A phenylalanine near the C terminus, the second of an adjacent pair, was the most distinctive residue of the chosen site on a tRNA-specific adenosine deaminase from Bacteroidota. The binder was a 92-residue helical miniprotein. All structures here were computed, so every effect on binding should be read as a prediction rather than a measurement.

Target sequence: MLHTYDETYYMKIAIEEAKKAFNIGEIPVGAVIETKGKIIAKAYNQCETLNDVTAHAEMIAFSIASEYLGSKNLKDCNLYVTLEPCSMCAGASYWTKLNKITYGVACKKTGFTKISKSLTHPKTKIVGNVLEKDCLNLLKKFFKSKR

Starting binder sequence: GKEEIEFLKDVRDYYRKMIRKLRRMIRRYKRKLRIVLAELREAGYKSKYLQRKAKRLRRDIRNYKGRLIEYKFQLKQTKKALKAAEAAEAAN

Backbone model:
Amino acid sequence: MLHTYDETYYMKIAIEEAKKAFNIGEIPVGAVIETKGKIIAKAYNQCETLNDVTAHAEMIAFSIASEYLGSKNLKDCNLYVTLEPCSMCAGASYWTKLNKITYGVACKKTGFTKISKSLTHPKTKIVGNVLEKDCLNLLKKFFKSKR
Amino acid sequence: GKEEIEFLKDVRDYYRKMIRKLRRMIRRYKRKLRIVLAELREAGYKSKYLQRKAKRLRRDIRNYKGRLIEYKFQLKQTKKALKAAEAAEAAN
């Protein structure tokens, strides 16, 4: 029997992934992908580690989820990410047919919602501001550390 | 608000520091490459070891330059967001 958890449960796990990025000097963004209550991907930002400007937490999570399912189609999957996706990650989600994107803190600088609502697939649900303060505080701590 | 402005200033300062670090790294690697190329000229371009070392240094320089371009873009976007936040605060 699958237990149904709310968005805060999965976002807490995404925050723990973000802390992994923090600990290795990466901008602390974490992502979780879940389907029918089961977590099938956990990832964190690794742009510096992998020397890849596209190695955002979301992009890595999509690859892990696709490999787990043996499918490029993620229509029954939900993404939980600590920072509002940029246009690249939002556009990538379009191709996966992702059911839902839940994000923690809005990104006024490069967030997809300030660029275009049509970047995500029309059927993808968007939920923001889940554990917003916790997600924001982790980012504030990182940038103040001045690594 | 004021909290948003302080956060954006911290982000700006972070990218400024990273850009300075990358510029220093690029200069350092370019000096290393010049030394290796001079050694390679003296060896008549026959040393496989020096050829591989030069290739790795060129790759690393290219990668650091790519990171520099990205961080300059991020700094520019942060400055835009900061100006907008400051203008909104002044209007209140």
């Amino acid at each position: 029997m699958l237990h149904t958890y709310d968005e805060t449960y999965y976002m807490k796990i995404a925050i723990e992934e973000a802390k992994k990025a923090f600990n290795i000097g990466e901008i602390p963004v974490g992502a979780v992908i879940e389907t029918k209550g089961k977590i099938i991907a956990k990832a964190y930002n690794q742009c510096e580690t992998l020397n890849d400007v596209t190695a955002h937490a979301e992009m890595i999570a999509f690859s892990i989820a696709s490999e787990y399912l043996g499918s490029k189609n993620l229509k029954d999957c939900n993404l939980y990410v600590t920072l509002e996706p940029c246009s690249m990650c939002a556009g990538a989600s379009y191709w996966t047919k992702l059911n839902k994107i839940t994000y923690g803190v809005a990104c006024k600088k490069t967030g997809f919602t300030k660029i275009s609502k049509s970047l995500t697939h029309p059927k993808t649900k968007i939920v923001g501001n889940v554990l917003e303060k916790d997600c924001l505080n982790l980012l504030k701590k990182f940038f103040k550390s001045k690594r | 608000g004021k909290e948003e402005i302080e956060f954006l200033k911290d982000v700006r300062d972070y990218y400024r520091k990273m850009i300075r670090k990358l510029r220093r790294m690029i200069r350092r690697y370019k000096r290393k490459l010049r030394i290796v190329l001079a050694e390679l000229r003296e060896a008549g371009y026959k040393s496989k070891y020096l050829q591989r070392k030069a290739k790795r240094l060129r790759r690393d320089i290219r990668n650091y330059k790519g990171r520099l371009i990205e961080y300059k873009f991020q700094l520019k976007q942060t400055k835009k967001a900061l100006k907008a936040a400051e203008a909104a605060e002044a209007a209140n």

In the starting model, the binder's first helix placed Phe7, Asp10, Val11 and Tyr14 around that phenylalanine, target Phe143. Its second helix reached target Glu48 and Asn51 through Asn63, Arg67 and Tyr71, and target Lys109 through Gln74, Gln77 and Thr78. Each variant was built from, and compared with, the best design so far, called the working design.

## Variant 1: Asp10→Ala and Tyr14→Gln

With Asp10→Ala and Tyr14→Gln, binding was expected to fall sharply relative to the starting design. Binder Asp10 had rested against target Phe143, and Tyr14 against both Phe142 and Phe143. The variant could not be placed reliably on the target. Shortening one side chain and removing the other's ring probably stripped cover from the phenylalanines, although the two effects could not be separated.

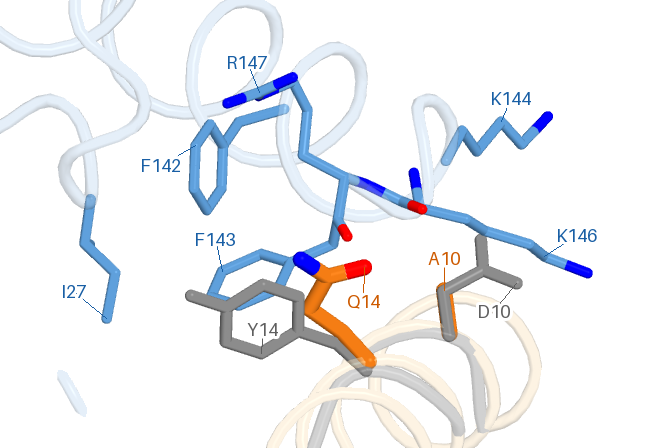
Tyr14→Gln and Asp10→Ala are laid onto the earlier pose near target Phe142 and Phe143, with old side chains gray, new ones orange and target residues blue. Dashes in these pictures mark polar contacts in a single prediction; the description keeps to bonds found in a majority of the models.

## Variant 2: Arg67→Glu

Arg67→Glu, in the second helix, was predicted to disfavor binding. The arginine had formed a salt bridge with target Glu48 and hydrogen bonds to that residue's backbone and to Asn51. No dependable pose emerged with glutamate, plausibly because it set one negative charge against another.

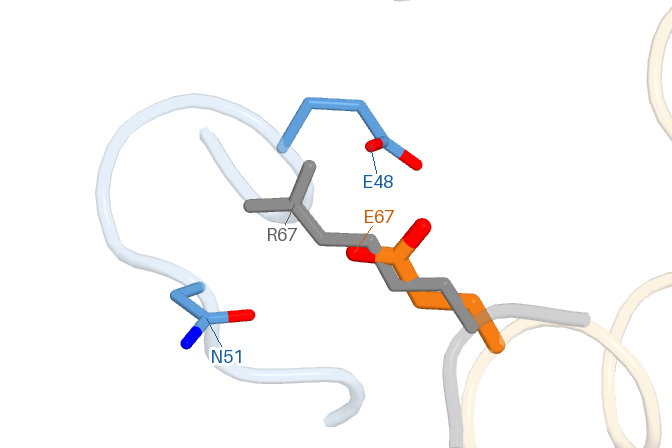
Arg67→Glu is shown with target Glu48 and Asn51.

## Variant 3: Glu3→Phe and Val11→Arg

The computed effect of Glu3→Phe with Val11→Arg was detrimental. Binder Glu3 had only grazed target Lys140, whereas Val11 had packed against Phe143. The modeled complex became uncertain. A long, charged arginine seemed a poor substitute for valine beside an aromatic ring, but the mutation at position 3 may also have contributed.

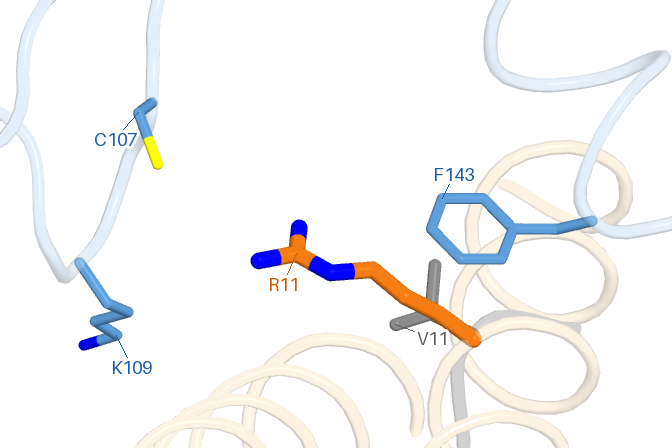
Val11→Arg is shown with target Cys107, Lys109 and Phe143.

## Variant 4: Lys17→Phe and Lys32→Gln

Lys17→Phe and Lys32→Gln left the predicted interaction essentially alone. Binder Lys17 had brushed target Lys146 and Arg147, and phenylalanine merely brushed Lys146. Position 32 made no lasting contact in either form. The new ring apparently found little to bury at this edge of the site, and neither mutation was kept.

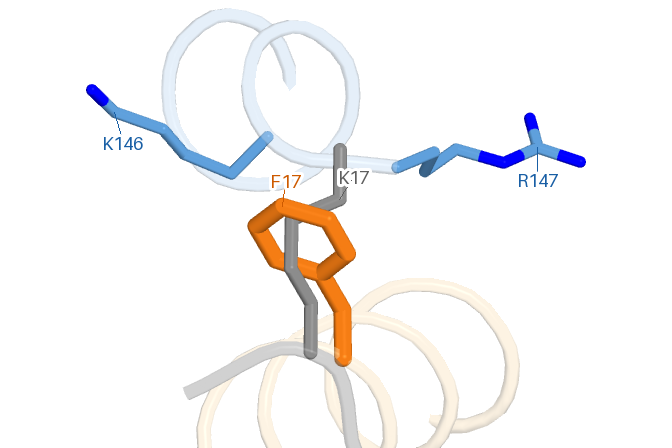
Lys17→Phe is shown with target Lys146 and Arg147.

## Variant 5: Arg67→Lys

Arg67→Lys was roughly neutral for predicted binding. Lysine preserved the salt bridge with target Glu48 but gave up arginine's hydrogen bonds and its packing on Asn51. Set beside the glutamate variant, this suggested that positive charge was the main requirement here. The working design retained arginine.

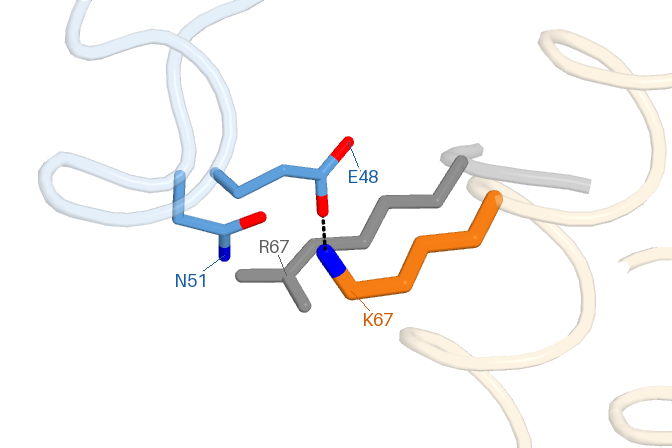
Arg67→Lys is shown with target Glu48 and Asn51.

## Variant 6: Asp13→Asn and Gln77→Met

With Asp13→Asn and Gln77→Met, binding was expected to increase. Binder position 13 had no steady contact before or after. Gln77 had packed on target Lys109, and methionine extended that contact to Thr110. Its flexible, nonpolar side chain may have suited the hydrocarbon parts of these loop residues. Elsewhere, binder Asp10 gained a salt bridge with target Arg147, while Glu4 stopped packing on Lys108. Neither mutation could be credited alone, and both entered the working design.

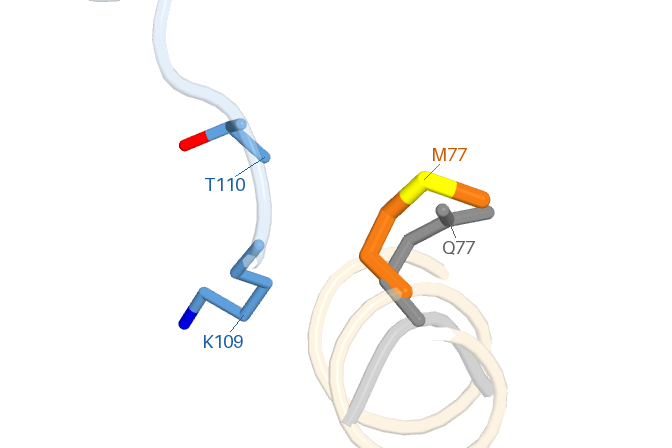
Gln77→Met is shown with target Lys109 and Thr110.

## Variant 7: Val11→Glu

Val11→Glu, within the binding face of the first helix, disfavored binding in the model. Glutamate still packed on target Phe143 and added a salt bridge with Lys109, while binder Tyr14 gained contact with target Ile27. The cost of partly burying a charge beside Phe143 may have outweighed these gains, a reading consistent with the earlier arginine variant. Valine stayed.

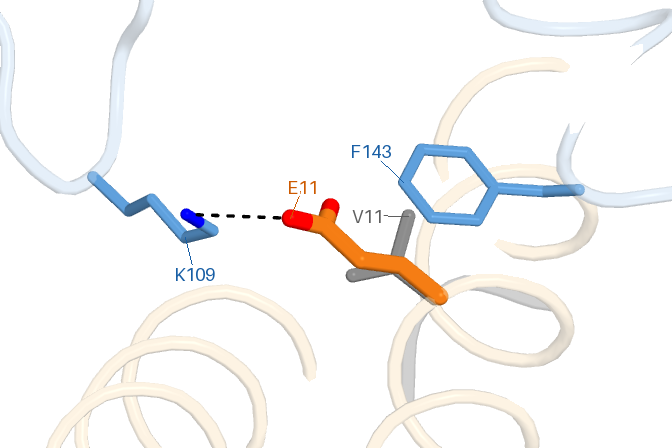
Val11→Glu is shown with target Lys109 and Phe143.

## Variant 8: Arg28→Leu, Ile61→Val and Gly66→Ala

The predicted effect of Arg28→Leu, Ile61→Val and Gly66→Ala was favorable. Binder positions 28 and 61 remained out of steady contact, while the new methyl group at 66 just reached target Val53. Binder Asp10 and Tyr14 gained packing on target Phe143 and Ile27, respectively, and Ala81 lost its packing on Lys109. Alanine stabilizes helices better than glycine, which may have helped, but no mutation was tested separately. All three were carried forward.

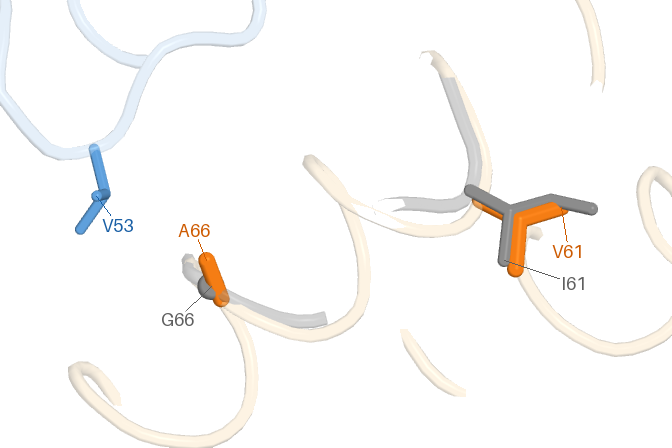
Gly66→Ala and Ile61→Val are shown with target Val53, the old binder laid onto the new pose.

## Variant 9: Asp10→Trp

Asp10→Trp greatly weakened the predicted interaction. Aspartate had both packed on target Phe143 and paired with Arg147, and without it the binder had no well-defined placement. Tryptophan removed the complementary charge and was probably too bulky for this position, even with an aromatic neighbor on offer.

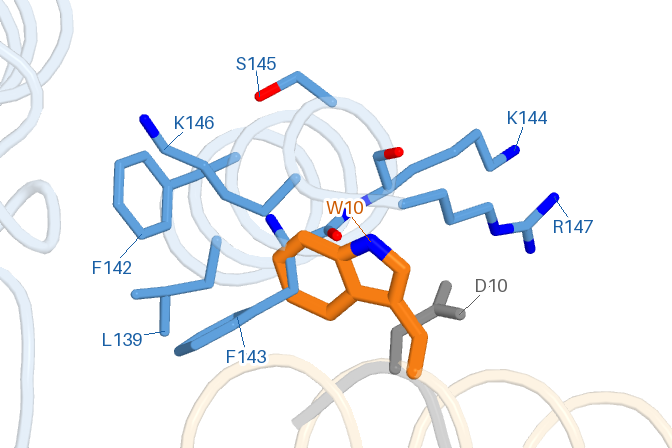
Asp10→Trp is laid onto the earlier pose near target Phe142, Phe143, Lys146 and Arg147.

## Variant 10: Lys21→Asp

Lys21→Asp was strongly unfavorable for computed binding. Neither residue made steady contact with the target, so direct contacts did not explain the result. Elsewhere, binder Asp10 and Tyr14 lost packing on target Phe143 and Ile27, and Lys17 lost a hydrogen bond to the backbone of Lys146. Binder Phe7 reached target Leu136, and Glu70 came close to the like-charged Glu48. The charge reversal, or aspartate's poor fit in a helix, may have shifted how the binder sat.

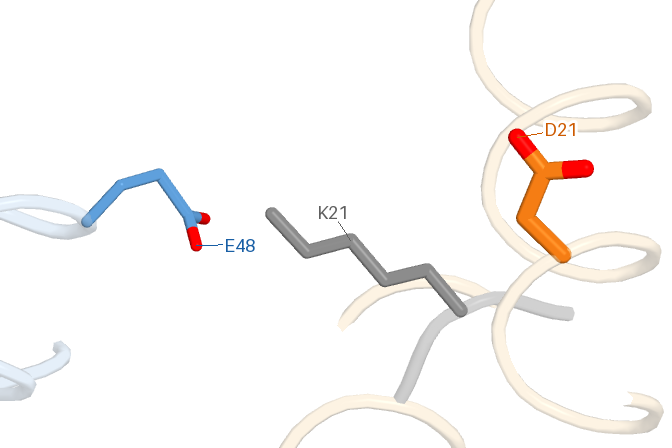
Lys21→Asp is shown with target Glu48.

## Variant 11: Asn63→Gly

Once Asn63→Gly was introduced, binding was expected to rise. Asparagine had packed on target Asn51 and hydrogen-bonded to its backbone, whereas glycine scarcely touched it. In exchange, the backbone of binder Asp60 formed a hydrogen bond with Asn51, and Ala66 packed properly on target Val53. Removing the side chain apparently let the second helix settle closer to the target loop. Gly63 joined the working design.

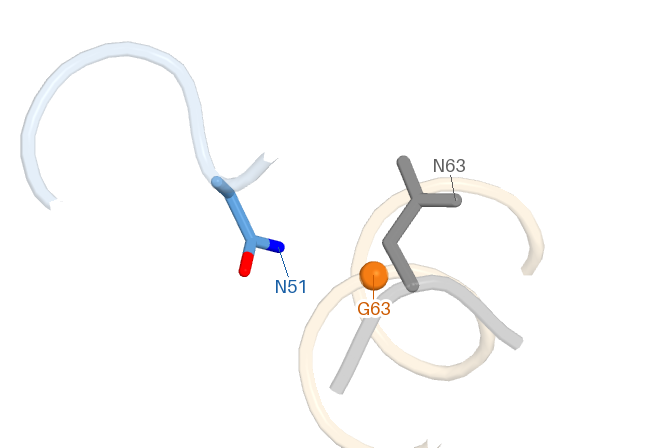
Asn63→Gly is shown with target Asn51.

## Variant 12: Tyr14→Leu, Ala66→Val and Thr78→Glu

Together, Tyr14→Leu, Ala66→Val and Thr78→Glu heavily disfavored binding in the prediction. Binder Tyr14 had spanned target Ile27, Phe142, Phe143 and Lys146, Ala66 had fitted against Val53, and Thr78 had lightly touched Lys109. Modeling yielded no trustworthy complex. Leucine may have been unable to replace the broad ring, or branched valine may have crowded Val53, but the responsibility could not be assigned.

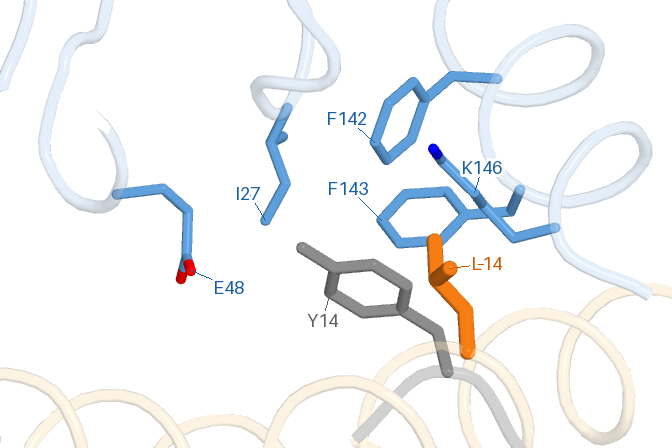
Tyr14→Leu is laid onto the earlier pose near target Ile27, Phe142, Phe143 and Lys146.

## Variant 13: Glu6→Arg, Gln74→Ile and Ala81→Val

The modeled effect of Glu6→Arg, Gln74→Ile and Ala81→Val was detrimental. Binder position 6 had skimmed target Arg147 and now brought a like charge near it. Ile74 traded glutamine's hydrogen bond with target Lys109 for packing on Phe112, and Val81 moved from the fringe of Lys109 onto Gly111. Binder Phe7 and Tyr15 gained packing, but Glu4 lost its salt bridge with target Lys108, and Tyr71 and Met77 lost packing on Glu48 and Thr110. The new nonpolar contacts apparently failed to repay these losses and the repulsion.

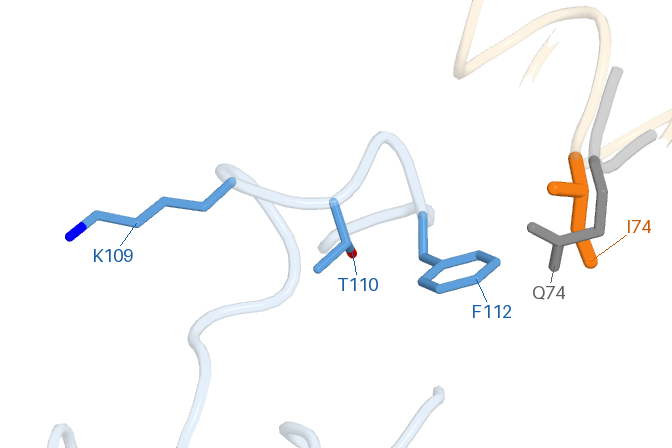
Gln74→Ile is shown with target Lys109, Thr110 and Phe112.

## Variant 14: Tyr14→Val and Met77→Tyr

Tyr14→Val with Met77→Tyr weakened the computed interaction considerably. Valine kept contact with target Phe143 and Lys146 but could not reach Ile27 or Phe142. Tyr77 packed on target Thr110 much as methionine had. Binder Gln74 lost its hydrogen bond to target Lys109, while Lys17 and Phe7 gained contacts with Arg147 and Leu136. Lost coverage at position 14 was the likelier cause, since every variant lacking that tyrosine fared badly, though each carried other mutations too.

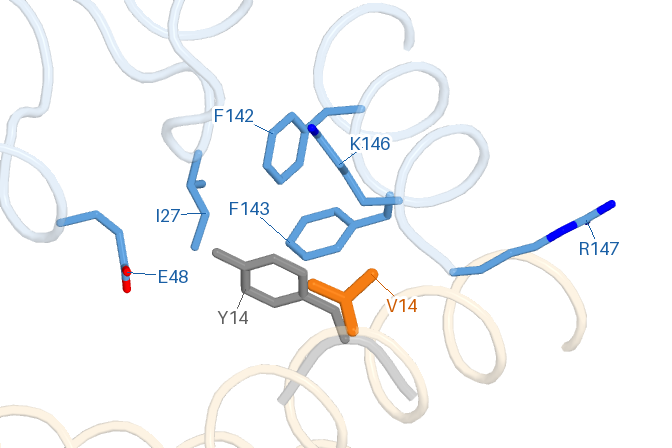
Tyr14→Val is shown with target Ile27, Phe142, Phe143 and Lys146.

## Variant 15: Asp60→Glu

Asp60→Glu was about neutral for predicted binding. The backbone hydrogen bond to target Asn51 persisted, the longer side chain added another, and binder Phe73 gained packing on target Thr110. A hydrogen bond at an exposed edge often does little more than replace one with water, which may explain the flat result. Aspartate was retained.

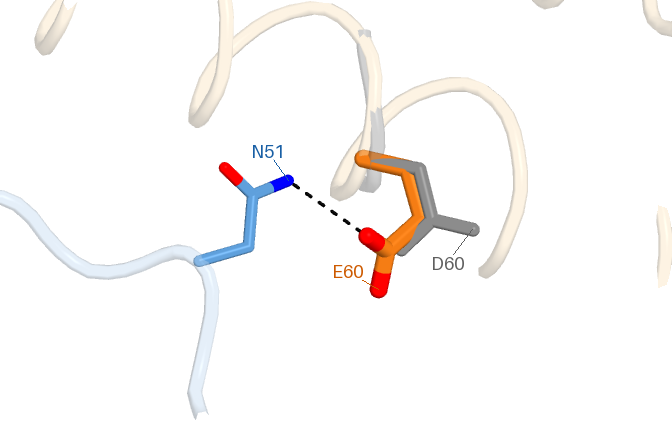
Asp60→Glu is shown with target Asn51.

## Variant 16: Gly63→Arg and Tyr71→Trp

With Gly63→Arg and Tyr71→Trp, binding was expected to drop steeply. Tryptophan reproduced tyrosine's hydrogen bond and packing with target Glu48, and arginine, like glycine, made only glancing contact with Asn51. Binder Glu4 gained packing on target Lys108, but Asp60 and Tyr64 lost contacts with Asn51, and Ala66 came off Val53. This reversed the gains seen with glycine, suggesting that a side chain at 63 held the helix away, although the larger ring at 71 could have contributed.

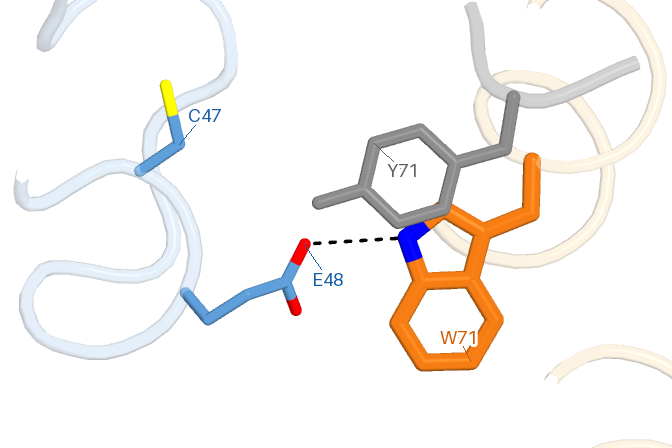
Tyr71→Trp is shown with target Cys47 and Glu48.

## Variant 17: Phe7→Ala, Lys17→Asn and Glu70→Pro

The combination of Phe7→Ala, Lys17→Asn and Glu70→Pro was predicted to disfavor binding severely. Binder Phe7 had lain against target Leu139, Lys140 and Phe143, Lys17 had hydrogen-bonded to the backbone of Lys146, and Glu70 had packed on Val53. No convincing pose remained. Alanine removed a large hydrophobic surface and proline probably distorted the second helix, so more than one explanation was available.

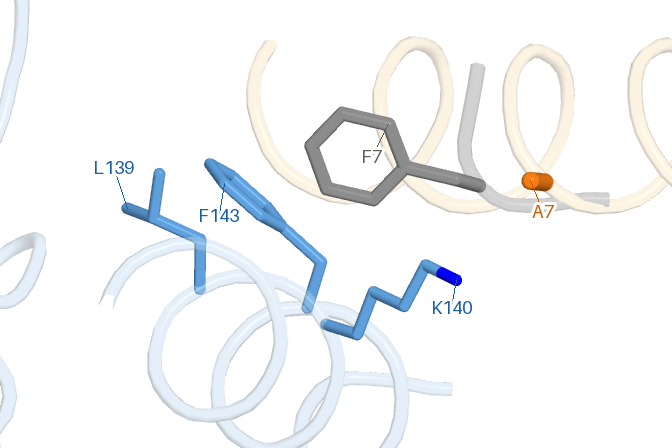
Phe7→Ala is laid onto the earlier pose near target Leu139, Lys140 and Phe143.

## Variant 18: Val11→Trp and Arg59→Leu

The computed effect of Val11→Trp with Arg59→Leu was highly detrimental. Binder position 59 stayed at the margin of target Asn51. Tryptophan reached beyond Phe143 to target Ile27, Leu83, Lys109 and Leu139, and binder Phe7 and Tyr15 gained contacts too. However, binder Glu4 lost its salt bridge with target Lys108, and Ala66 its packing on Val53. The large ring may have wedged the binder out of position, though it was not tested alone.

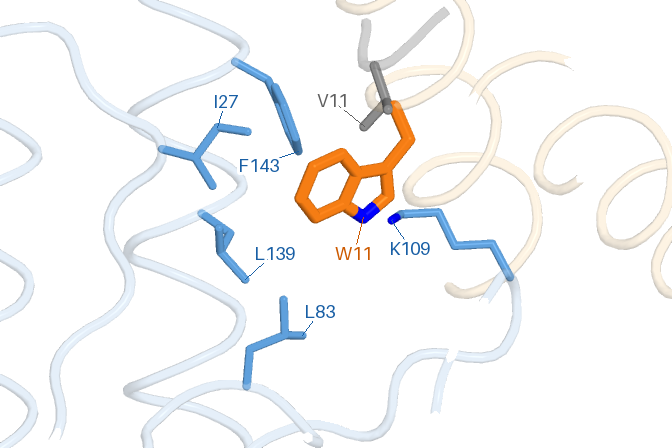
Val11→Trp is shown with target Ile27, Leu83, Lys109, Leu139 and Phe143.

## Variant 19: Asp10→Tyr

Asp10→Tyr markedly weakened the predicted interaction. Aspartate had packed on target Phe143 and Arg147 and formed a salt bridge with the latter. With tyrosine, the binder's position could not be established. Together with the tryptophan and alanine-containing variants, this pointed to a preference for a short, acidic side chain.

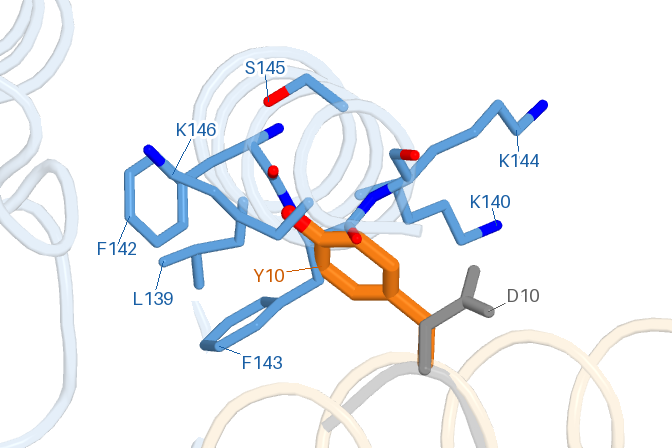
Asp10→Tyr is laid onto the earlier pose near target Leu139, Phe142, Phe143 and Lys146.

## The final design

The best design overall was variant 11, which carried Asp13→Asn, Arg28→Leu, Ile61→Val, Asn63→Gly, Gly66→Ala and Gln77→Met. It was predicted to bind far better than the starting design, and its interface was modeled with confidence.

Final binder sequence: GKEEIEFLKDVRNYYRKMIRKLRRMIRLYKRKLRIVLAELREAGYKSKYLQRKAKRLRRDVRGYKARLIEYKFQLKMTKKALKAAEAAEAAN

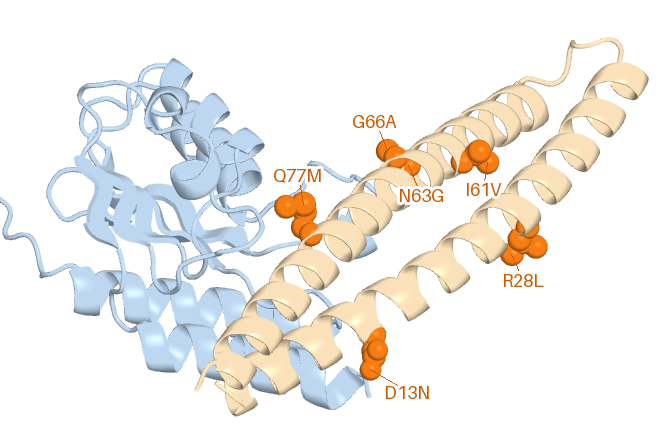
The final complex is shown with the target pale blue, the binder pale orange and the side chains that differ from the start as orange spheres.

On the first helix, the predictions favored a close fit around target Phe143: aromatic rings at binder positions 7 and 14, a small nonpolar residue at 11, and aspartate at 10 facing target Arg147. The evidence for the rings came from combined mutations. Binder Glu3 and Glu4 complemented target Lys140 and Lys108 at the edge.

On the second helix, the predictions favored a positive charge at 67 facing target Glu48, with Tyr71 alongside. Glycine at 63, and probably alanine at 66, allowed a close approach to target Asn51 and Val53. Binder Gln74 and Met77 supplied a hydrogen bond to target Lys109 and packing on Thr110.

The changes to avoid, according to the models, were aromatic residues at 10, charge or bulk at 11, and acidic residues at 21 or 67. Smaller side chains at 7 or 14, a large one at 63 and proline within a helix were also suspect. Added contacts alone did not signal better predicted binding, particularly when they displaced contacts elsewhere.